Reading a nanobody interface, one variant at a time

The surface this nanobody covers spans two helices and a strand, mixing hydrophobic side chains with charged ones. It belongs to a plasmid stabilization system protein from Flavobacterium, possibly a single domain of it. All structures and binding outcomes here are computer predictions, not measurements.

Target: MNYLIKIRKQALLNIEESAEWYKEKQQGLELKFLKDLNSAIDIISKDPEKFQVRYRDVRIKFLKKFDFGIHYIIDENSIHILAVFHTSRSPLK

Starting nanobody: DVQLVESGGGLVQPGGSLRLSCAASESISDDYSMAWYRQGPGEQRELVAVIFSNDNTGYADSVKGRFTISRDNAKNMVYLLMSNLRPEDTAVYYCNRGLSRPWGQGTQVTVSS

This is the structural model for those sequences.
Amino acid sequence: MNYLIKIRKQALLNIEESAEWYKEKQQGLELKFLKDLNSAIDIISKDPEKFQVRYRDVRIKFLKKFDFGIHYIIDENSIHILAVFHTSRSPLK
Amino acid sequence: DVQLVESGGGLVQPGGSLRLSCAASESISDDYSMAWYRQGPGEQRELVAVIFSNDNTGYADSVKGRFTISRDNAKNMVYLLMSNLRPEDTAVYYCNRGLSRPWGQGTQVTVSS
């Protein structure tokens, strides 16, 4: 399965806000966050059905090094990244 | 989909400089962050630099102080100015919208005597 990754505008804004927050806390931390995020998106692109559906068709992949979840859907040959949310306020059940 | 075409690579001596360019087929202004990645032979592709929609930037530790990402939204261009190049900077360099796929052809940078 060779999926096209599409990051929706709201998810991009989530990513930018979070990266800016990390940069303000410590220069360089924002790129570490983005590297962890990129690794997770790469995993999703290779096996998007691996992660549990949570609501409607939305699945969540958690980052390894940062407490964030990637919310996405699968739509034929595309994966749409809908949101990137911090997990401390919205724990999975 | 936006198409991104990388250019400006080449052979350069250690300590030299290059400016990579990324031409976008559509506007890259307020809607997207832009990034440069690189992939050396047999290596995983790595994020090198990012520029966000508000023009804030981020850099990998290996290139901090040597590389500068910038963009010109009026021309739909993203640039990577590379200075003080080292052999370990040898890679194919790719421009992309944040973390989106697909990847383009990239542009080869070779740093060698």

Numbering is sequential along each chain. Replaced residues are the binder's, and the residues they touch are the target's. Each variant is built on and compared with the template, the best design so far.

1. Y32P/G58K/L99I alters all three binding loops of the starting design, which has no reliable pose from which to read contacts. What is the predicted effect on binding? Negative. The variant finds no settled position either, so contacts cannot explain the decline.

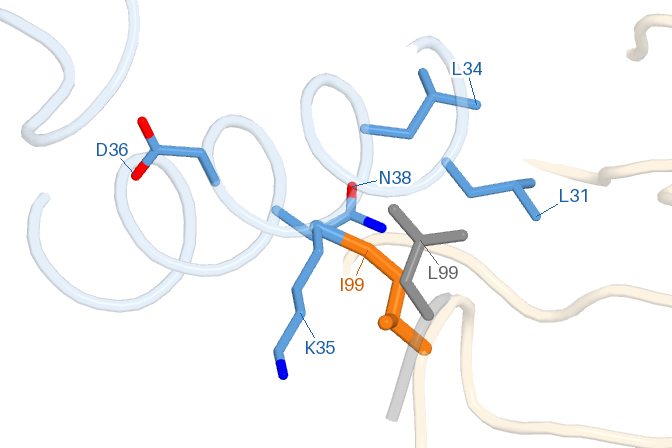
L99I near target L34, K35 and N38, with the old binder laid onto the new pose (old side chain gray, new one orange, target residues blue). The close-ups each come from a single predicted structure, whose polar contacts are dashed; the description keeps to bonds found in a majority of the models.

2. F52R/R101Y replaces a CDR2 ring and a CDR3 charge, neither with known partners. Would it make the binder better? Probably not; it looks worse in the prediction. The pose stays uncertain, and neither replacement can be singled out.

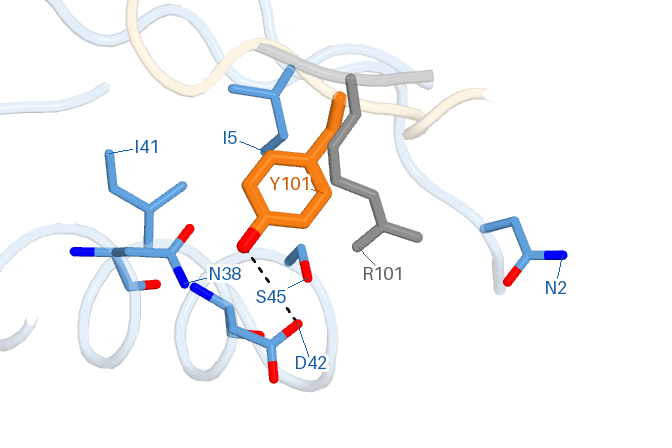
R101Y with target I5, N38, I41 and D42.

3. F52D puts an acid in place of that same ring. For predicted binding, is this an upgrade or a downgrade? A downgrade. Again there is no dependable pose to supply a reason.

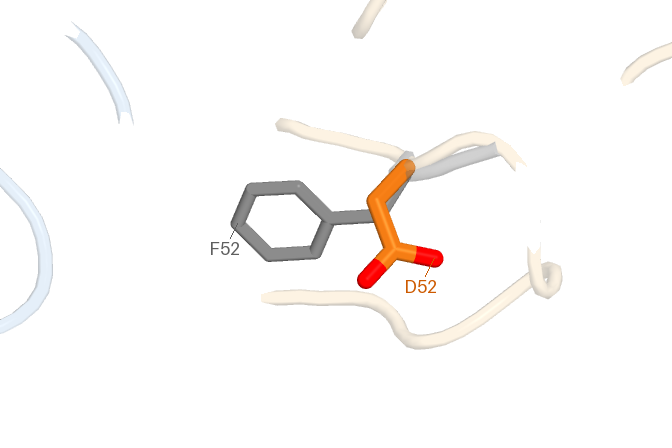
F52D, with the old binder laid onto the new pose and no target residue near enough to draw.

4. V50W enlarges a CDR2 residue whose contacts are also unknown. What is its predicted effect on binding? Strongly positive, and the variant becomes the template. A clear pose emerges, with W50 against L34. The broad ring probably helps seat the nanobody on this hydrophobic part of the helix.

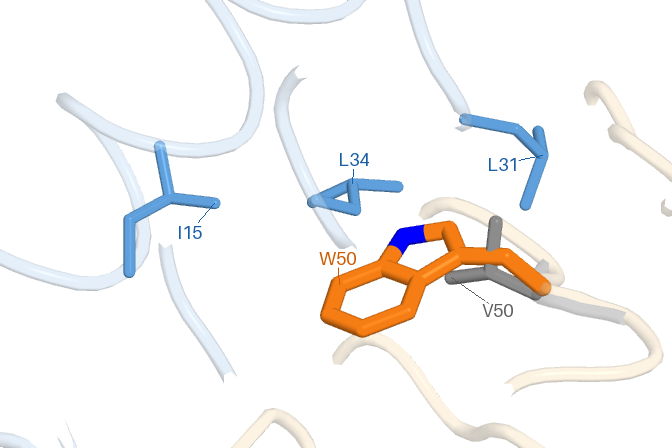
V50W with target I15, L31 and L34.

5. S33K/L99V/R101K changes three interface residues. S33 hydrogen-bonds to E16, and L99 rests on L37, N38 and I41. R101 pairs backbones with I5, touches I5 and I41, hydrogen-bonds to N38 and forms a salt bridge with D42. Would this make the binder better? Probably not; predicted binding is far worse. The pose dissolves, perhaps because several anchors are disturbed together.

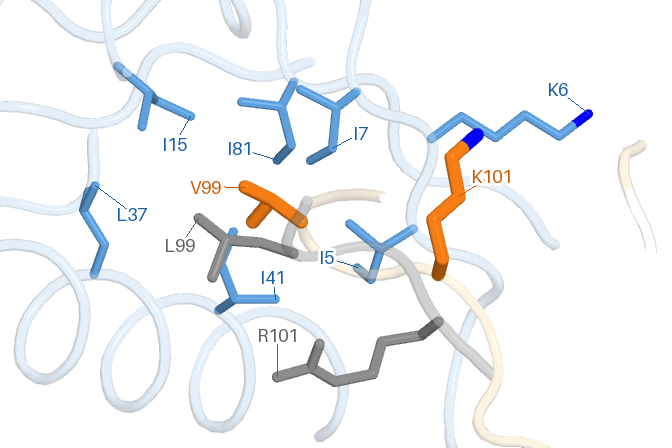
L99V and R101K near target I5, I7, L37 and I41, with the variant laid onto the earlier design's pose.

6. R101K alone tests the arginine linking I5, N38, I41 and D42. Is it an upgrade or a downgrade? A large predicted downgrade. Lysine keeps the I5 contacts and the salt bridge but loses N38 and I41, while binder D31, Y37 and L47 also lose contacts. Positive charge seems insufficient: arginine's broad, flat tip can serve several partners at once.

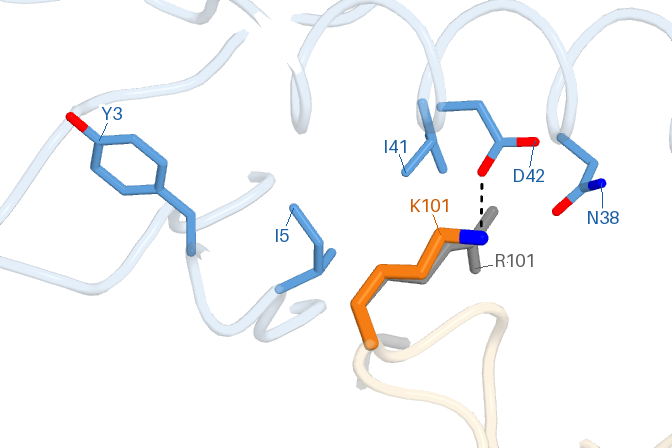
R101K with target I5, N38, I41 and D42.

7. F52H swaps the ring lying across E16, A19 and E20 for a smaller, more polar one. What is the predicted effect on binding? Strongly negative. No reliable pose remains. This template may depend on the phenylalanine's packing, but there are no new contacts to confirm that.

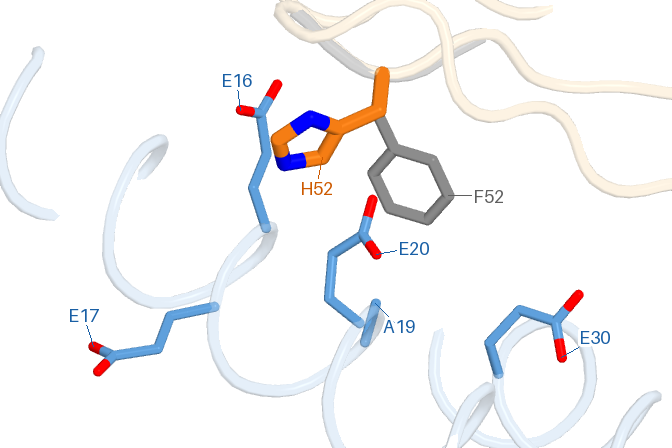
F52H near target E16, A19 and E20, with the variant laid onto the earlier design's pose.

8. I28Y/G58S changes I28, which has no lasting contact, and G58, which only grazes K23, E30 and L31. Would it make the binder better? Probably, yes; predicted binding improves, and this becomes the template. S58 hydrogen-bonds to K23 and E30 and lies against E30 and L31, although binder D31 and L47 lose contacts. Y28 stays unengaged, so the new hydroxyl at 58 is the likelier contributor, though it is not tested alone.

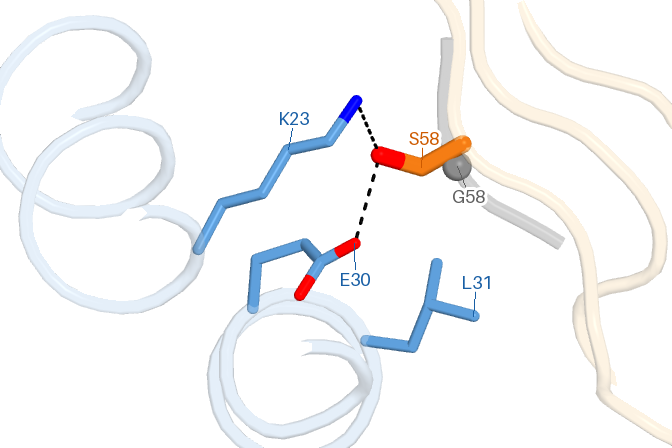
G58S with target K23, E30 and L31.

9. N54G/S100E replaces N54, which hydrogen-bonds to E20, and S100, which just brushes I5. For predicted binding, is it an upgrade or a downgrade? An upgrade, and both replacements are kept. G54 gives up its contact, but E100 lies along I5, K6 and I7 and hydrogen-bonds to the I7 backbone. Binder D31 and Y37 gain hydrogen bonds too. A firmer hold on the strand plausibly outweighs the lost bond.

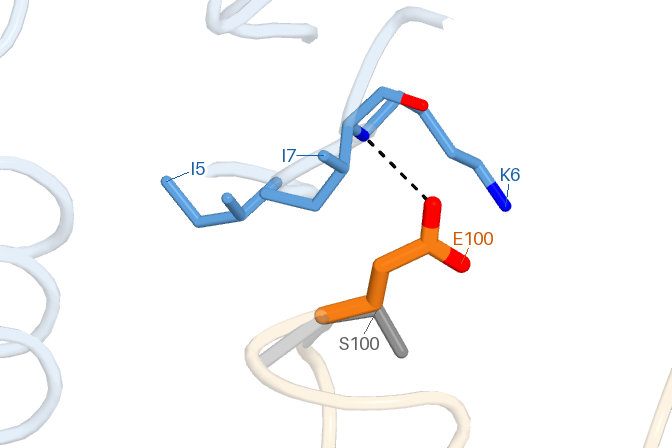
S100E with target I5, K6 and I7.

10. W50V/F52T/G98L replaces W50, which sits on L34; F52, which covers E16, A19 and E20; and G98, which has no steady partner. What is the predicted effect on binding? Positive, and all three enter the template. V50 still reaches L34, T52 keeps E16, and L98 lightly meets I7, I15 and L34. Binder L47 gains K35 and L99 gains I7, while D31, Y32 and Y37 lose contacts. Neither large ring is essential in this setting, perhaps because the hydrophobic packing is now shared differently.

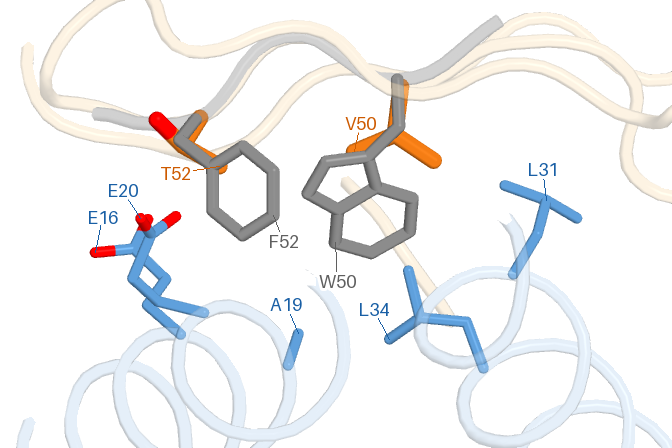
F52T and W50V with target E16, A19, E20, L31 and L34.

11. N56E/S58T/E100K alters N56, which skims E20; S58, which hydrogen-bonds to E30; and E100, which holds the strand from I5 to I7. Would it make the binder better? Probably not; the prediction is much worse. E56 brings like charge near E20, T58 loses the hydrogen bond, and K100 retains only packing with I7. Repulsion and lost bonds could each contribute.

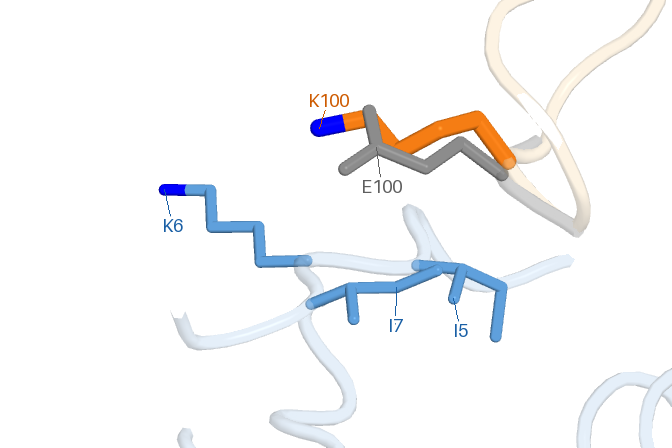
E100K with target I5, K6 and I7.

12. Y59F/L99M changes Y59, in slight contact with L31, and L99, which nestles among I7, L37 and N38. Is it an upgrade or a downgrade? Neither; a sideways move in predicted binding, so the template stands. F59 remains peripheral. Flexible M99 adds L34 and I41, while binder V50 loses L34, so the packing may simply be redistributed.

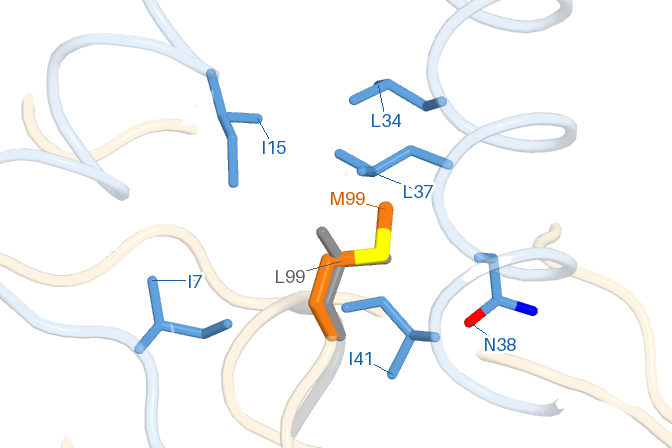
L99M with target I7, L34, L37, N38 and I41.

13. S33R/Y59G/L99A replaces the serine bonded to E16, the tyrosine beside L31 and the leucine against I7, L37 and N38. What is the predicted effect on binding? Strongly negative. R33 touches E16 without the hydrogen bond, G59 still grazes L31, and A99 scarcely reaches the target. Binder L47 loses its packing and R101 its bond to N38. An underfilled hydrophobic patch is one likely cause.

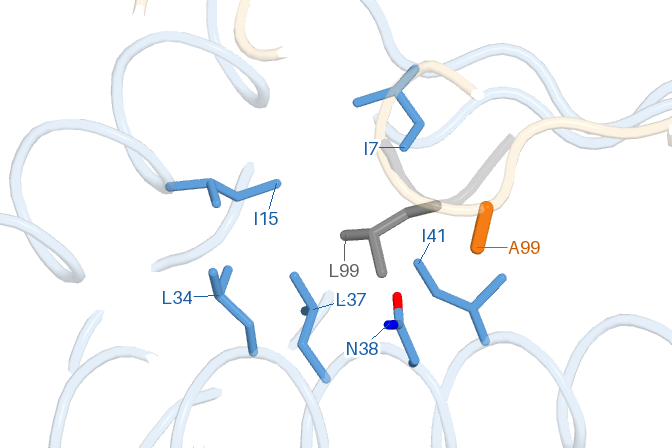
L99A with target I7, L37, N38 and I41.

14. S33H/L99Y puts rings in place of the E16-bonded serine and the leucine on I7, L37 and N38. Would it make the binder better? Probably not; modelled binding looks worse. H33 bonds to the L12 backbone instead, while Y99 adds I15, I41 and a bond to the L34 backbone. However, binder S53 loses its backbone bond to E16 and R101 its bond to N38. The bulk may displace useful neighbours.

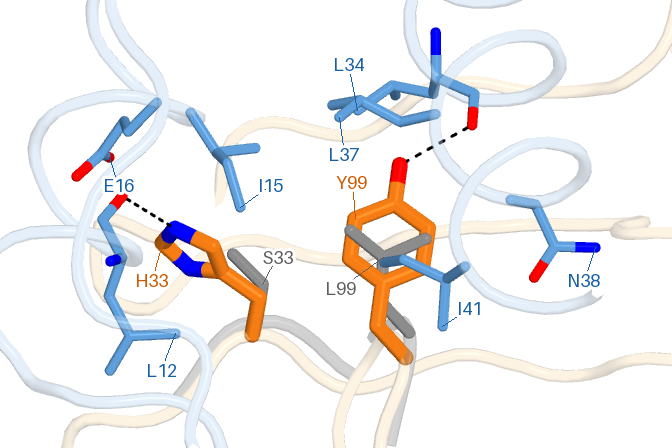
L99Y and S33H with target L12, I15, E16, L34 and N38.

15. N56A/L99I trims the residue skimming E20 and reshapes the one touching I7, L37 and N38. For predicted binding, is it an upgrade or a downgrade? A downgrade. A56 has no steady partner, and I99 trades N38 for I41 and I81, while binder Y37 picks up N38. These contacts do not clearly explain the decline.

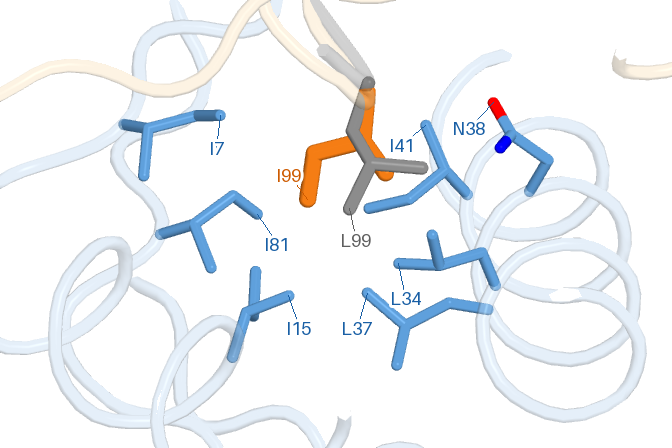
L99I with target I7, L37, N38, I41 and I81.

16. L99F/P102S replaces the same leucine, on I7, L37 and N38, and the proline resting on L4. What is the predicted effect on binding? Strongly negative. F99 spreads to I15, L34 and I41, but S102 leaves L4, and binder E100 loses its hold on the strand. Either the larger ring or the missing proline could unsettle CDR3.

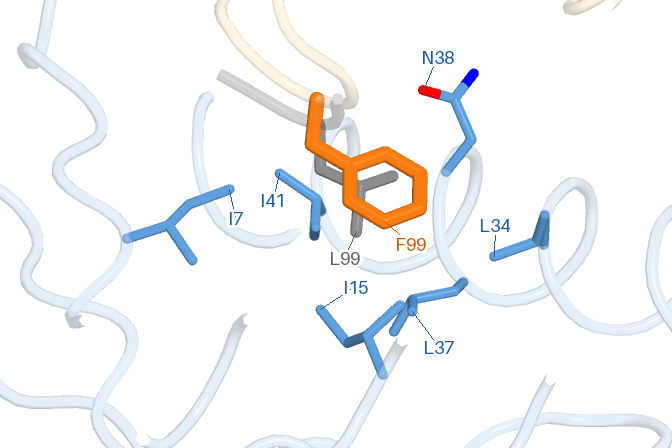
L99F with target I7, I15, L34, L37, N38 and I41.

The best design is variant 10, which carries I28Y/F52T/N54G/G58S/G98L/S100E, with position 50 back to valine. Its interface is confidently modelled, and its predicted binding is far better than the start's.

Final nanobody: DVQLVESGGGLVQPGGSLRLSCAASESYSDDYSMAWYRQGPGEQRELVAVITSGDNTSYADSVKGRFTISRDNAKNMVYLLMSNLRPEDTAVYYCNRLLERPWGQGTQVTVSS

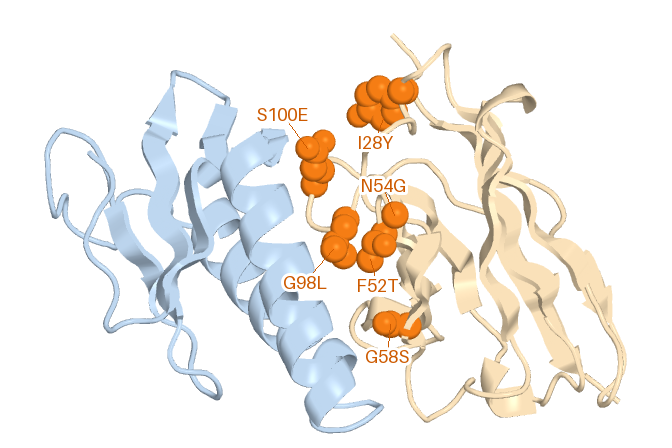
The final complex, with the target pale blue, the binder pale orange and side chains that differ from the start as orange spheres.

The predictions favor a CDR3 that ties the target's strand to the neighbouring helix. Binder E100 lies along I5 to I7, P102 rests on L4, and R101 joins I5, N38 and D42. Arginine at 101 has direct support, since lysine alone is far worse. Position 99 appears to suit a medium hydrophobic side chain, leucine or perhaps methionine, against target I7 and L37.

Along the helices, the predictions favor hydrophobic residues at binder 47 and 50 over target L34, and small hydroxyl side chains facing acids: S33, T52 and S53 at target E16, and S58 at target E30. They argue against bulk at 33, an acid at 56, lysine at 100, loss of P102, and alanine or aromatic rings at 99, though each of these appears only alongside other replacements. Extra contacts at one position seem to offer little when they cost its neighbours their hydrogen bonds.